Antibody swaps against an actinomycete cysteine methyltransferase

A glutamate at the end of a helix lies at the heart of this site on a cysteine methyltransferase from Actinomycetes. The binder is an antibody Fv. Structures and binding changes alike are computed, and none is confirmed by measurement.

Target sequence: MFDAVERIPAGRVSTYGAVGRLVGVGPRRVARALSRGGAAVPWYRVVRADGTAAEPVRARQLELLAGEGVPVRGSRVDLAAVGWP

Starting design: VH: EVQLQESGPSLVKPSQTLSLTCSVTGDSIKYHLSSWIRKFPGNKLEYMGYILGRGSTDYHPSLKSRISITRDTSKNQYYLQLNSVTTEDTATYYCARSVVFYWGQGTSVTVSS VL: DIVLTQSPATLSVTPGDSVSLSCRASQSVRSNLHWYQQKSHESPRLLIKYASTLESGIPSRFSGSGSGTDFTLSINSVETEDFGMYFCQQNYNGLVTFGGGTKLEIK

Predicted starting complex, target first:
């Protein structure tokens, strides 16, 4: 799972569901794994299906995404522009 | 306003290490992707790599064996080292921000005996 | 590597003309294509991001279109300050690449 997150290119964004499909698990298991041990990977490149950041880290996640050039409108990532894969 | 300024030597001898500094003002590099890009004579641009505020890097595959990008968040600076340079490394070097690039001023580097 | 091919290499025009510059990718980059202008003795300046989004502060005579593999930068009624180099760039699959550039020059 963490290897899949490492493969997300800078400036691109995936969802918990999309990562889960790559590795064969559900989106909640992806979210749990990243919250527990994701600090060493680009965890902030993974968002909810509607483009919103996870609650506990929302402000920091959006700041990190903006710092890579990811378009953010109304606290929502434009997944049509930057969704990965 | 965010500004990026490159500094370092304008002349380096073959086989030496090229060392450049990017000084950033107006915002912290801690939360941004920090890049190096070079432009060869003839207007060819090459992306060299980046460093994240958390310290992780990603390098162009052709440069991996001789490139190092580092940073000092307390000085708001990041650095390029390119080892074992040849005349083919003669270029204008830019620091840049993001992967949708906002460019620094550029610094011309000549590699010559 | 995703190769970006820009055409034409040089475009000679008179101020007031409208022009289109082409960038073609060797494989789809969806909309992850960006356009820059570089005038003599200046750094590149971002014009268009994500194929069609005009960067703040860029004149509205610039526009971008396309998706996938074929992209166009259009300049409606070229002004004298528009002459210089134009580059496209993609960031789709991690390895950033640039096009070879189009030189826009006065006829």
């Amino acid at each position: 799972m963490f290897d899949a997150v490492e493969r997300i290119p800078a400036g691109r964004v995936s969802t918990y569901g999309a990562v889960g499909r790559l590795v064969g698990v559900g989106p909640r298991r992806v979210a749990r794994a990243l919250s527990r041990g994701g600090a060493a990977v680009p965890w902030y490149r993974v968002v909810r299906a509607d483009g919103t950041a996870a609650e506990p880290v929302r402000a920091r996640q959006l700041e990190l995404l903006a710092g890579e050039g990811v378009p953010v409108r109304g606290s929502r990532v434009d997944l049509a522009a930057v969704g990965w894969p | 306003e965010v500004q990026l300024q490159e500094s370092g030597p304008s002349l380096v001898k073959p086989s030496q290490t090229l060392s450049l500094t990017c000084s950033v003002t107006g915002d912290s590099i801690k939360y941004h992707l920090s890049s190096w890009i070079r432009k060869f004579p003839g207007n060819k641009l090459e992306y060299m790599g980046y460093i994240l505020g958390r310290g992780s890097t990603d390098y162009h595959p052709s440069l991996k064996s001789r490139i190092s990008i580092t940073r000092d968040t307390s000085k708001n600076q990041y650095y390029l080292q390119l080892n074992s340079v040849t005349t083919e490394d003669t270029a204008t070097y830019y620091c840049a921000r993001s992967v949708v690039f906002y460019w620094g001023q550029g610094t011309s580097v000549t590699v010559s005996s | 590597d995703i190769v970006l091919t820009q055409s034409p290499a040089t475009l000679s025009v008179t101020p007031g003309d409208s022009v289109s510059l082409s960038c073609r990718a060797s494989q789809s980059v969806r909309s992850n294509l960006h356009w820059y202008q570089q005038k003599s003795h200046e750094s590149p300046r971002l014009l268009i991001k994500y194929a069609s989004t005009l960067e703040s502060g860029i004149p509205s005579r610039f526009s971008g279109s396309g998706s996938g593999t074929d992209f166009t930068l259009s300049i409606n009624s070229v002004e004298t300050e528009d002459f210089g180099m134009y580059f496209c760039q993609q960031n789709y699959n991690g390895l950033v690449t640039f096009g070879g550039g189009t030189k826009l020059e006065i006829k």

Numbering runs sequentially along each chain. Antibody residues carry VH or VL, and all others belong to the target. Each round modifies the working design, the best so far.

Round 1. Should VH tyrosine 50 to serine with VL glycine 94 to alanine be considered a gain-of-binding variant? Result: No, it loses predicted binding heavily. VH Tyr50 in CDR-H2 rests against Ala10, while VL Gly94 in CDR-L3 only grazes Pro9. The variant has no reliable placement on the target. Serine may be too small to replace the ring, but neither swap is tested alone.

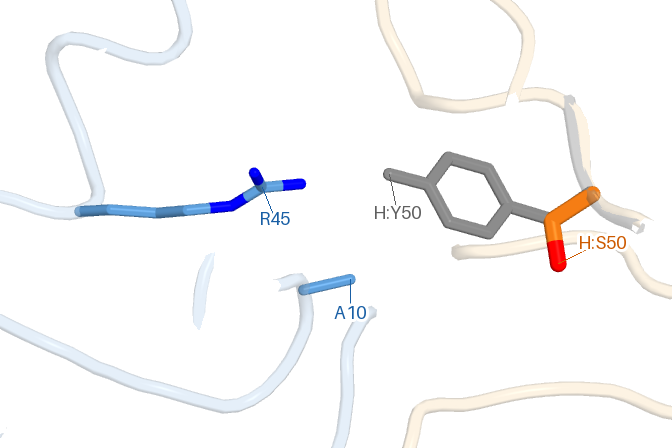
VH tyrosine 50 to serine, overlaid on the earlier complex near Ala10 and Arg45, with the old side chain gray, the new one orange and target residues blue. Throughout, dashed lines are the polar contacts of just the one model drawn; the discussion ignores those that don't recur across predictions.

Round 2. If we make VH tyrosine 31 to proline and VL tyrosine 92 to aspartate, do we lose affinity? Result: Yes, predicted affinity falls sharply. VH Tyr31 in CDR-H1 covers Glu63 and Leu64, and VL Tyr92 lies along Arg12, hydrogen-bonding to it through its own backbone. No dependable complex emerges. Both rings are gone, and proline may also distort its loop.

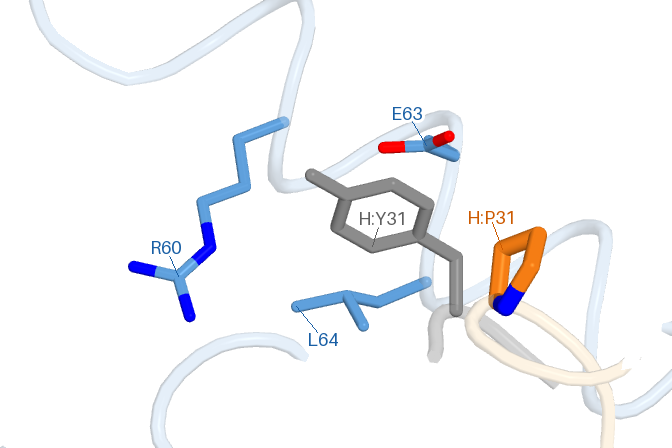
VH tyrosine 31 to proline, with Arg60, Glu63 and Leu64.

Round 3. Is VH leucine 52 to alanine with VL tyrosine 92 to glutamate an improvement over the working design? Result: No, predicted binding is on par. VH position 52 in CDR-H2 is marginal before and after. VL Glu92 keeps the backbone bond to Arg12 and trades packing for a salt bridge. VH Arg54 gains contacts with Glu6, Pro42 and Tyr44, while VL Arg30 releases Pro85. Gains and losses seem to cancel, and neither swap is kept.

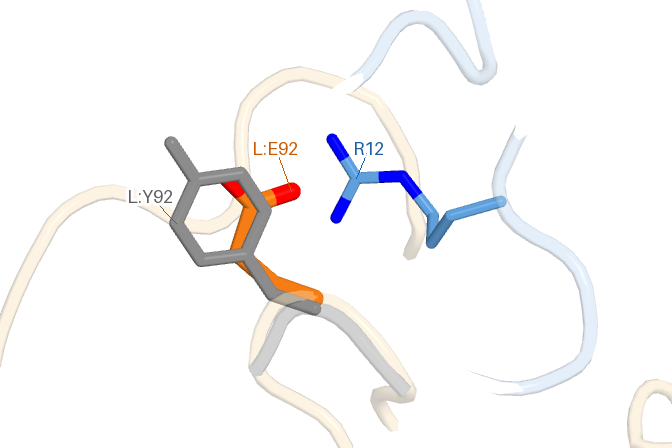
VL tyrosine 92 to glutamate, beside Arg12.

Round 4. Is VH tyrosine 31 to histidine with VH histidine 32 to lysine a favourable change? Result: No, it is predicted to be strongly unfavourable. The original CDR-H1 pair lies against a helix, at Glu63, Leu64 and Gly67. A smaller ring and a flexible lysine may fit that surface poorly, but the variant's position is too uncertain to tell.

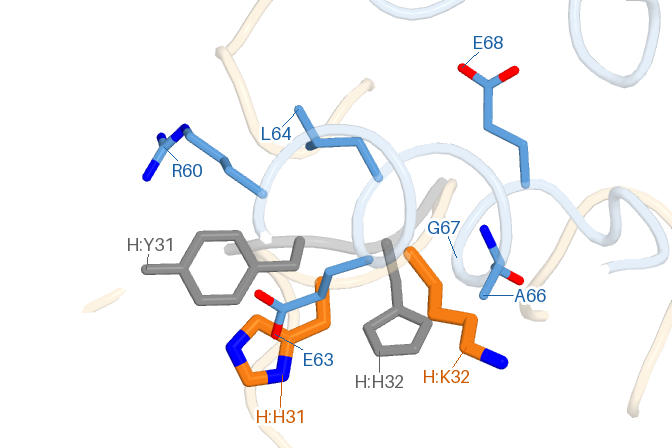
VH tyrosine 31 to histidine and histidine 32 to lysine, overlaid on the earlier complex near Glu63, Leu64 and Gly67.

Round 5. What is the expected effect of VH tyrosine 31 to glutamine with VH serine 98 to histidine? Result: It is expected to diminish binding greatly. VH Ser98 in CDR-H3 hydrogen-bonds to the backbone of Glu68 and Gly69. Histidine may be too bulky there, and glutamine removes the ring over Leu64. The variant yields no trustworthy arrangement.

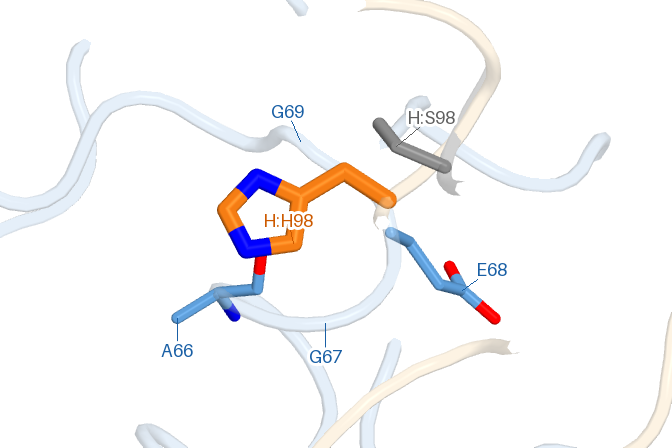
VH serine 98 to histidine, beside Ala66, Gly67, Glu68 and Gly69.

Round 6. Is VH leucine 52 to aspartate with VL glycine 94 to arginine predicted to strengthen or weaken binding? Result: It is predicted to strengthen it. Where leucine hardly reached the target, VH Asp52 hydrogen-bonds to Tyr44 and forms a salt bridge with Arg45, despite the like charge of nearby Glu68. VL Arg94 merely brushes Glu6, Arg7 and Pro9. VH Arg54 settles against Pro42 and Tyr44, while VH Val99 loses its backbone bond to Glu68. The aspartate's polar contacts plausibly help, though credit cannot be separated. Both swaps enter the working design.

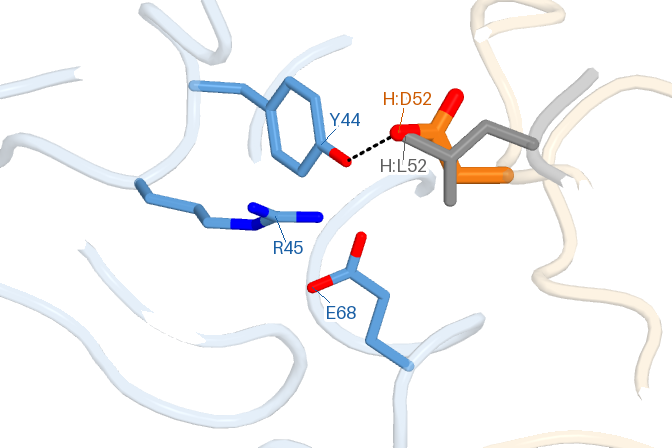
VH leucine 52 to aspartate, with Tyr44, Arg45 and Glu68.

Round 7. Should VH lysine 30 to arginine with VH tyrosine 31 to arginine be considered a gain-of-binding variant? Result: Yes, it gains predicted binding. VH Arg31 still lies against Glu63 and adds a salt bridge, giving up Leu64. VH position 30, previously without a lasting contact, now bonds through its backbone to Arg60, despite their like charges. VH Gly53 also bonds to Arg60, and VH Tyr50 to Arg45, while the VH Asp52 salt bridge and the VL Asn32 bond to Ala81 lapse. Charge pairing with Glu63 probably contributes. Both swaps are carried forward.

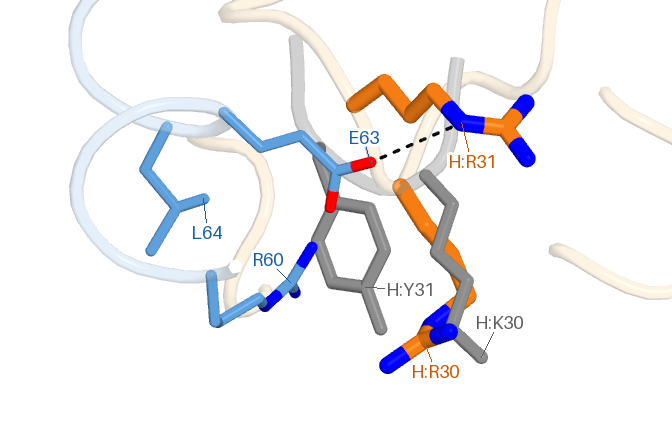
VH lysine 30 and tyrosine 31 to arginine, with Arg60, Glu63 and Leu64.

Round 8. If we make VH aspartate 58 to asparagine and VL valine 96 to isoleucine, do we lose affinity? Result: Yes, predicted affinity falls steeply. Neither position, in CDR-H2 and CDR-L3 respectively, holds the target before or after, yet the salt bridge from VH Arg31 to Glu63 disappears. Direct contacts at the swapped positions do not explain this.

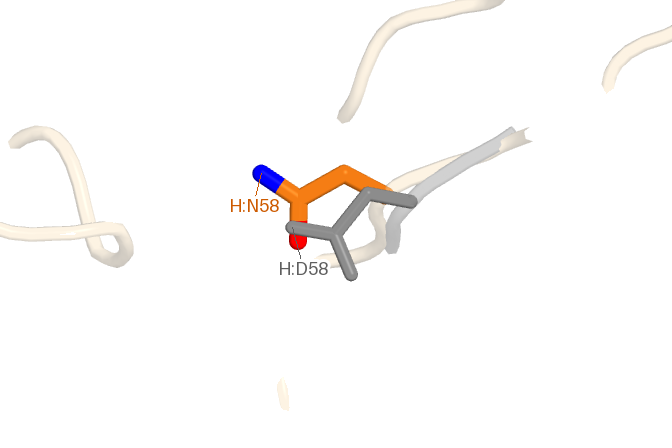
VH aspartate 58 to asparagine, with the earlier binder overlaid on the new complex and no target residue near enough to draw.

Round 9. Is VH valine 99 to leucine with VL valine 96 to isoleucine an improvement? Result: No, it is predicted to be a large step backward. In this model, VH Leu99 in CDR-H3 matches valine's packing on Ala10 and backbone bond to Glu68. VL Ile96 stays off the target. VL Asn32 regains Ala81, but VL Asn91 loses its bond to Ala10 and VL Arg94 leaves Arg7. Shared with round 8, the isoleucine is a suspect, perhaps shifting CDR-L3 from within.

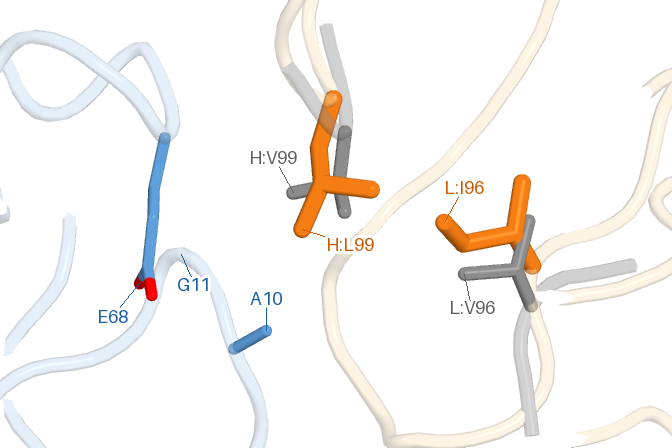
VH valine 99 to leucine and VL valine 96 to isoleucine, with Ala10, Gly11 and Glu68.

Round 10. Is VH arginine 30 to valine with VL arginine 30 to glutamine a favourable change? Result: No, it is predicted to be unfavourable. VH Val30 keeps the backbone bond to Arg60. In CDR-L1, VL Gln30 bonds to Arg12 but abandons the backbone of Gly83 and Pro85. Both swaps remove a like-charge pairing, so the lost backbone bonds may matter more than that relief.

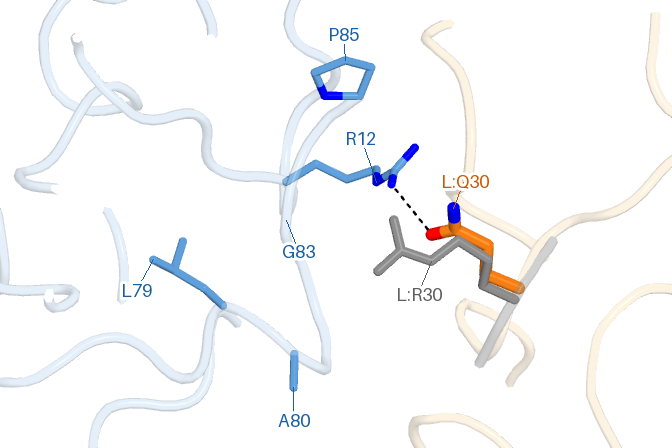
VL arginine 30 to glutamine, with Arg12, Gly83 and Pro85.

Round 11. What is the expected effect of VH serine 98 to leucine with VH valine 99 to glutamate? Result: It is expected to diminish binding greatly. The original pair grips the backbone at Glu68 and Gly69 and touches Ala10, whereas the variant finds no convincing fit. Leucine may crowd the helix end, and glutamate would put a negative charge near Glu68.

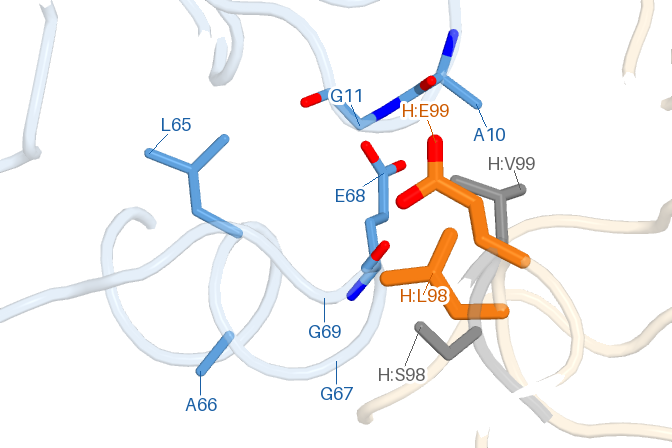
VH serine 98 to leucine and valine 99 to glutamate, overlaid on the earlier complex near Ala10, Glu68 and Gly69.

Round 12. Is VH valine 99 to leucine with VL leucine 95 to proline predicted to strengthen or weaken binding? Result: It is predicted to strengthen it. VH Leu99 stays against Ala10, although its backbone bond to Glu68 and those from VH Ser98 disappear. VH Phe101 now meets Gly69, and VL Arg94 trades packing on Arg7 for bonds to the backbone of Glu6 and Arg7. VL position 95 remains off the target, but proline may shape CDR-L3 helpfully. The contrast with round 9 suggests that the leucine's partner swap matters. Both swaps are kept.

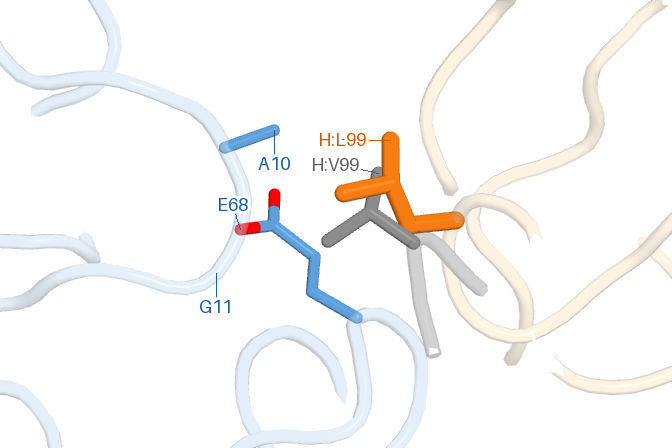
VH valine 99 to leucine, with Ala10, Gly11 and Glu68.

Round 13. Should VH arginine 31 to tyrosine with VH leucine 33 to methionine be considered a gain-of-binding variant? Result: No, it loses much of its predicted binding. Restoring tyrosine forfeits the salt bridge to Glu63. Methionine replaces a CDR-H1 residue that lies against Glu68 and bonds backbone to backbone with Gly67. With no credible complex, the blame cannot be divided.

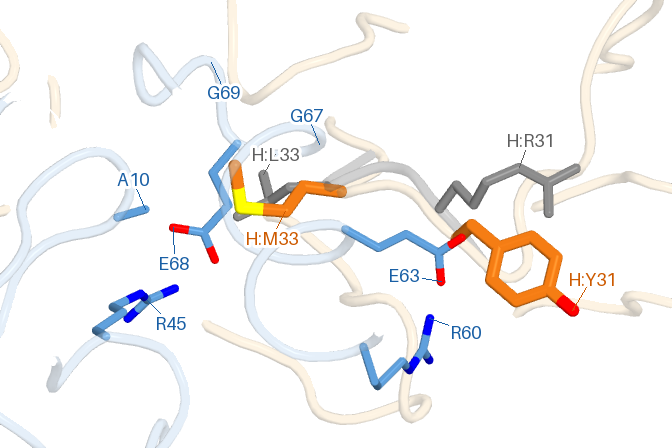
VH arginine 31 to tyrosine and leucine 33 to methionine, overlaid on the earlier complex near Glu63, Gly67 and Glu68.

Round 14. If we make VH arginine 54 to isoleucine and VH serine 98 to glycine, do we lose affinity? Result: Yes, predicted affinity falls sharply. VH Ile54 keeps the packing on Tyr44 and Leu64 but cannot supply arginine's bonds to the backbone of Ala39 and Val41, a likely cost. VH position 98 makes only glancing contact either way. VH Phe101 and VL Asn91 also let go, and renewed contacts from VH Asp52 and VH Leu99 do not compensate.

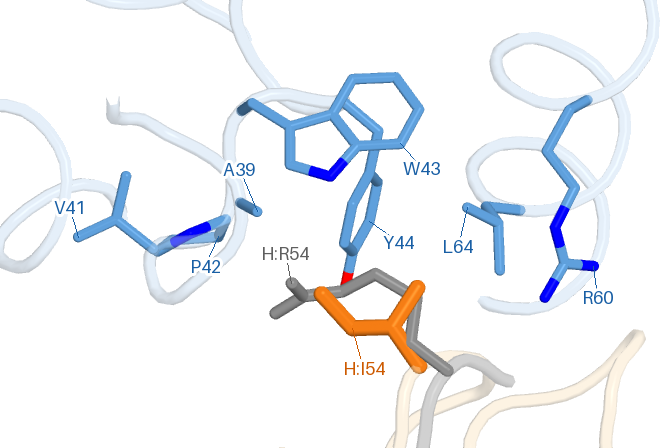
VH arginine 54 to isoleucine, with Ala39, Val41, Tyr44 and Leu64.

Round 15. Is VH leucine 33 to methionine with VL tyrosine 92 to valine an improvement? Result: No, it is a predicted step backward. VH Met33 preserves the Gly67 and Glu68 contacts and reaches Ala10, and VL Arg94 gains Pro9. VL Val92 keeps the backbone bond to Arg12 but loses the packing, with no salt bridge to replace it as in round 3. That may be the cost, though methionine could share responsibility.

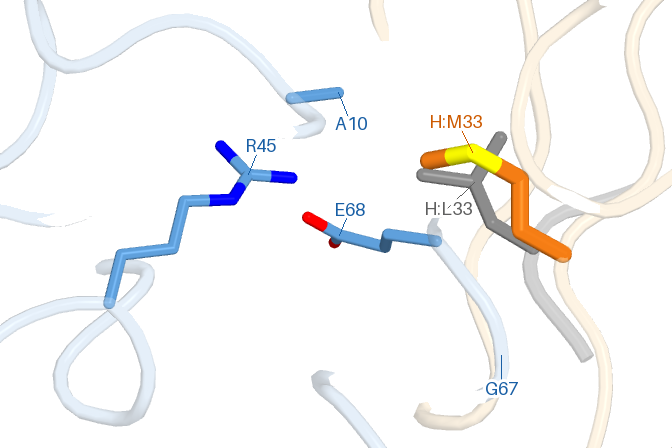
VH leucine 33 to methionine, with Ala10, Arg45, Gly67 and Glu68.

The best design overall comes from round 12 and is predicted to bind far better than the start, with a confidently modelled interface. It carries VH Arg30, Arg31, Asp52 and Leu99, and VL Arg94 and Pro95.

Final design: VH: EVQLQESGPSLVKPSQTLSLTCSVTGDSIRRHLSSWIRKFPGNKLEYMGYIDGRGSTDYHPSLKSRISITRDTSKNQYYLQLNSVTTEDTATYYCARSLVFYWGQGTSVTVSS VL: DIVLTQSPATLSVTPGDSVSLSCRASQSVRSNLHWYQQKSHESPRLLIKYASTLESGIPSRFSGSGSGTDFTLSINSVETEDFGMYFCQQNYNRPVTFGGGTKLEIK

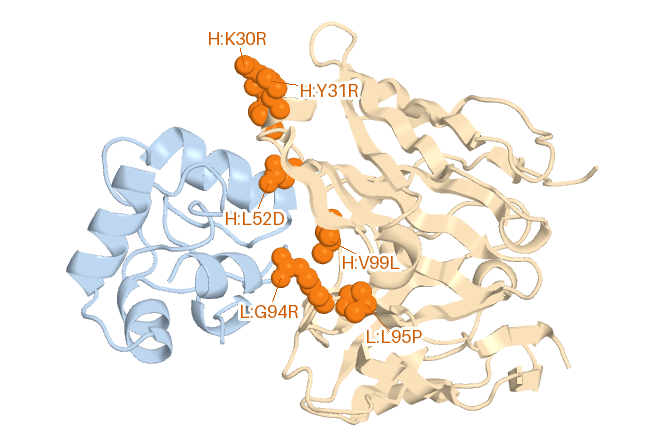
The whole final complex, target pale blue and binder pale orange, with side chains that differ from the start as orange spheres.

What does this target want? The predictions favor arginines that reach its exposed backbone: VH Arg54 at Ala39 and Val41, VL Arg30 at Gly83 and Pro85, and VL Arg94 at Glu6 to Ile8. They also favor a positive side chain at VH 31 facing Glu63, and a small hydrogen-bond acceptor at VH 52 facing Tyr44.

Between these polar contacts, the favored side chains are hydrophobic or aromatic: VH Leu33 against Glu68, VH Tyr50 and VH Leu99 around Ala10, VH Phe101 at Gly69, and the untested VL Tyr50 on Pro71 and Val82. At VL 92, tyrosine suits Arg12 and glutamate appears tolerable, while proline at VL 95 may support the loop.

Since every swap comes paired, the cautions are inferences. The predictions argue against bulk at VH 98, negative charge at VH 99, serine at VH 50, isoleucine at VL 96, and giving up an arginine's backbone bonds merely to remove a like-charge neighbour.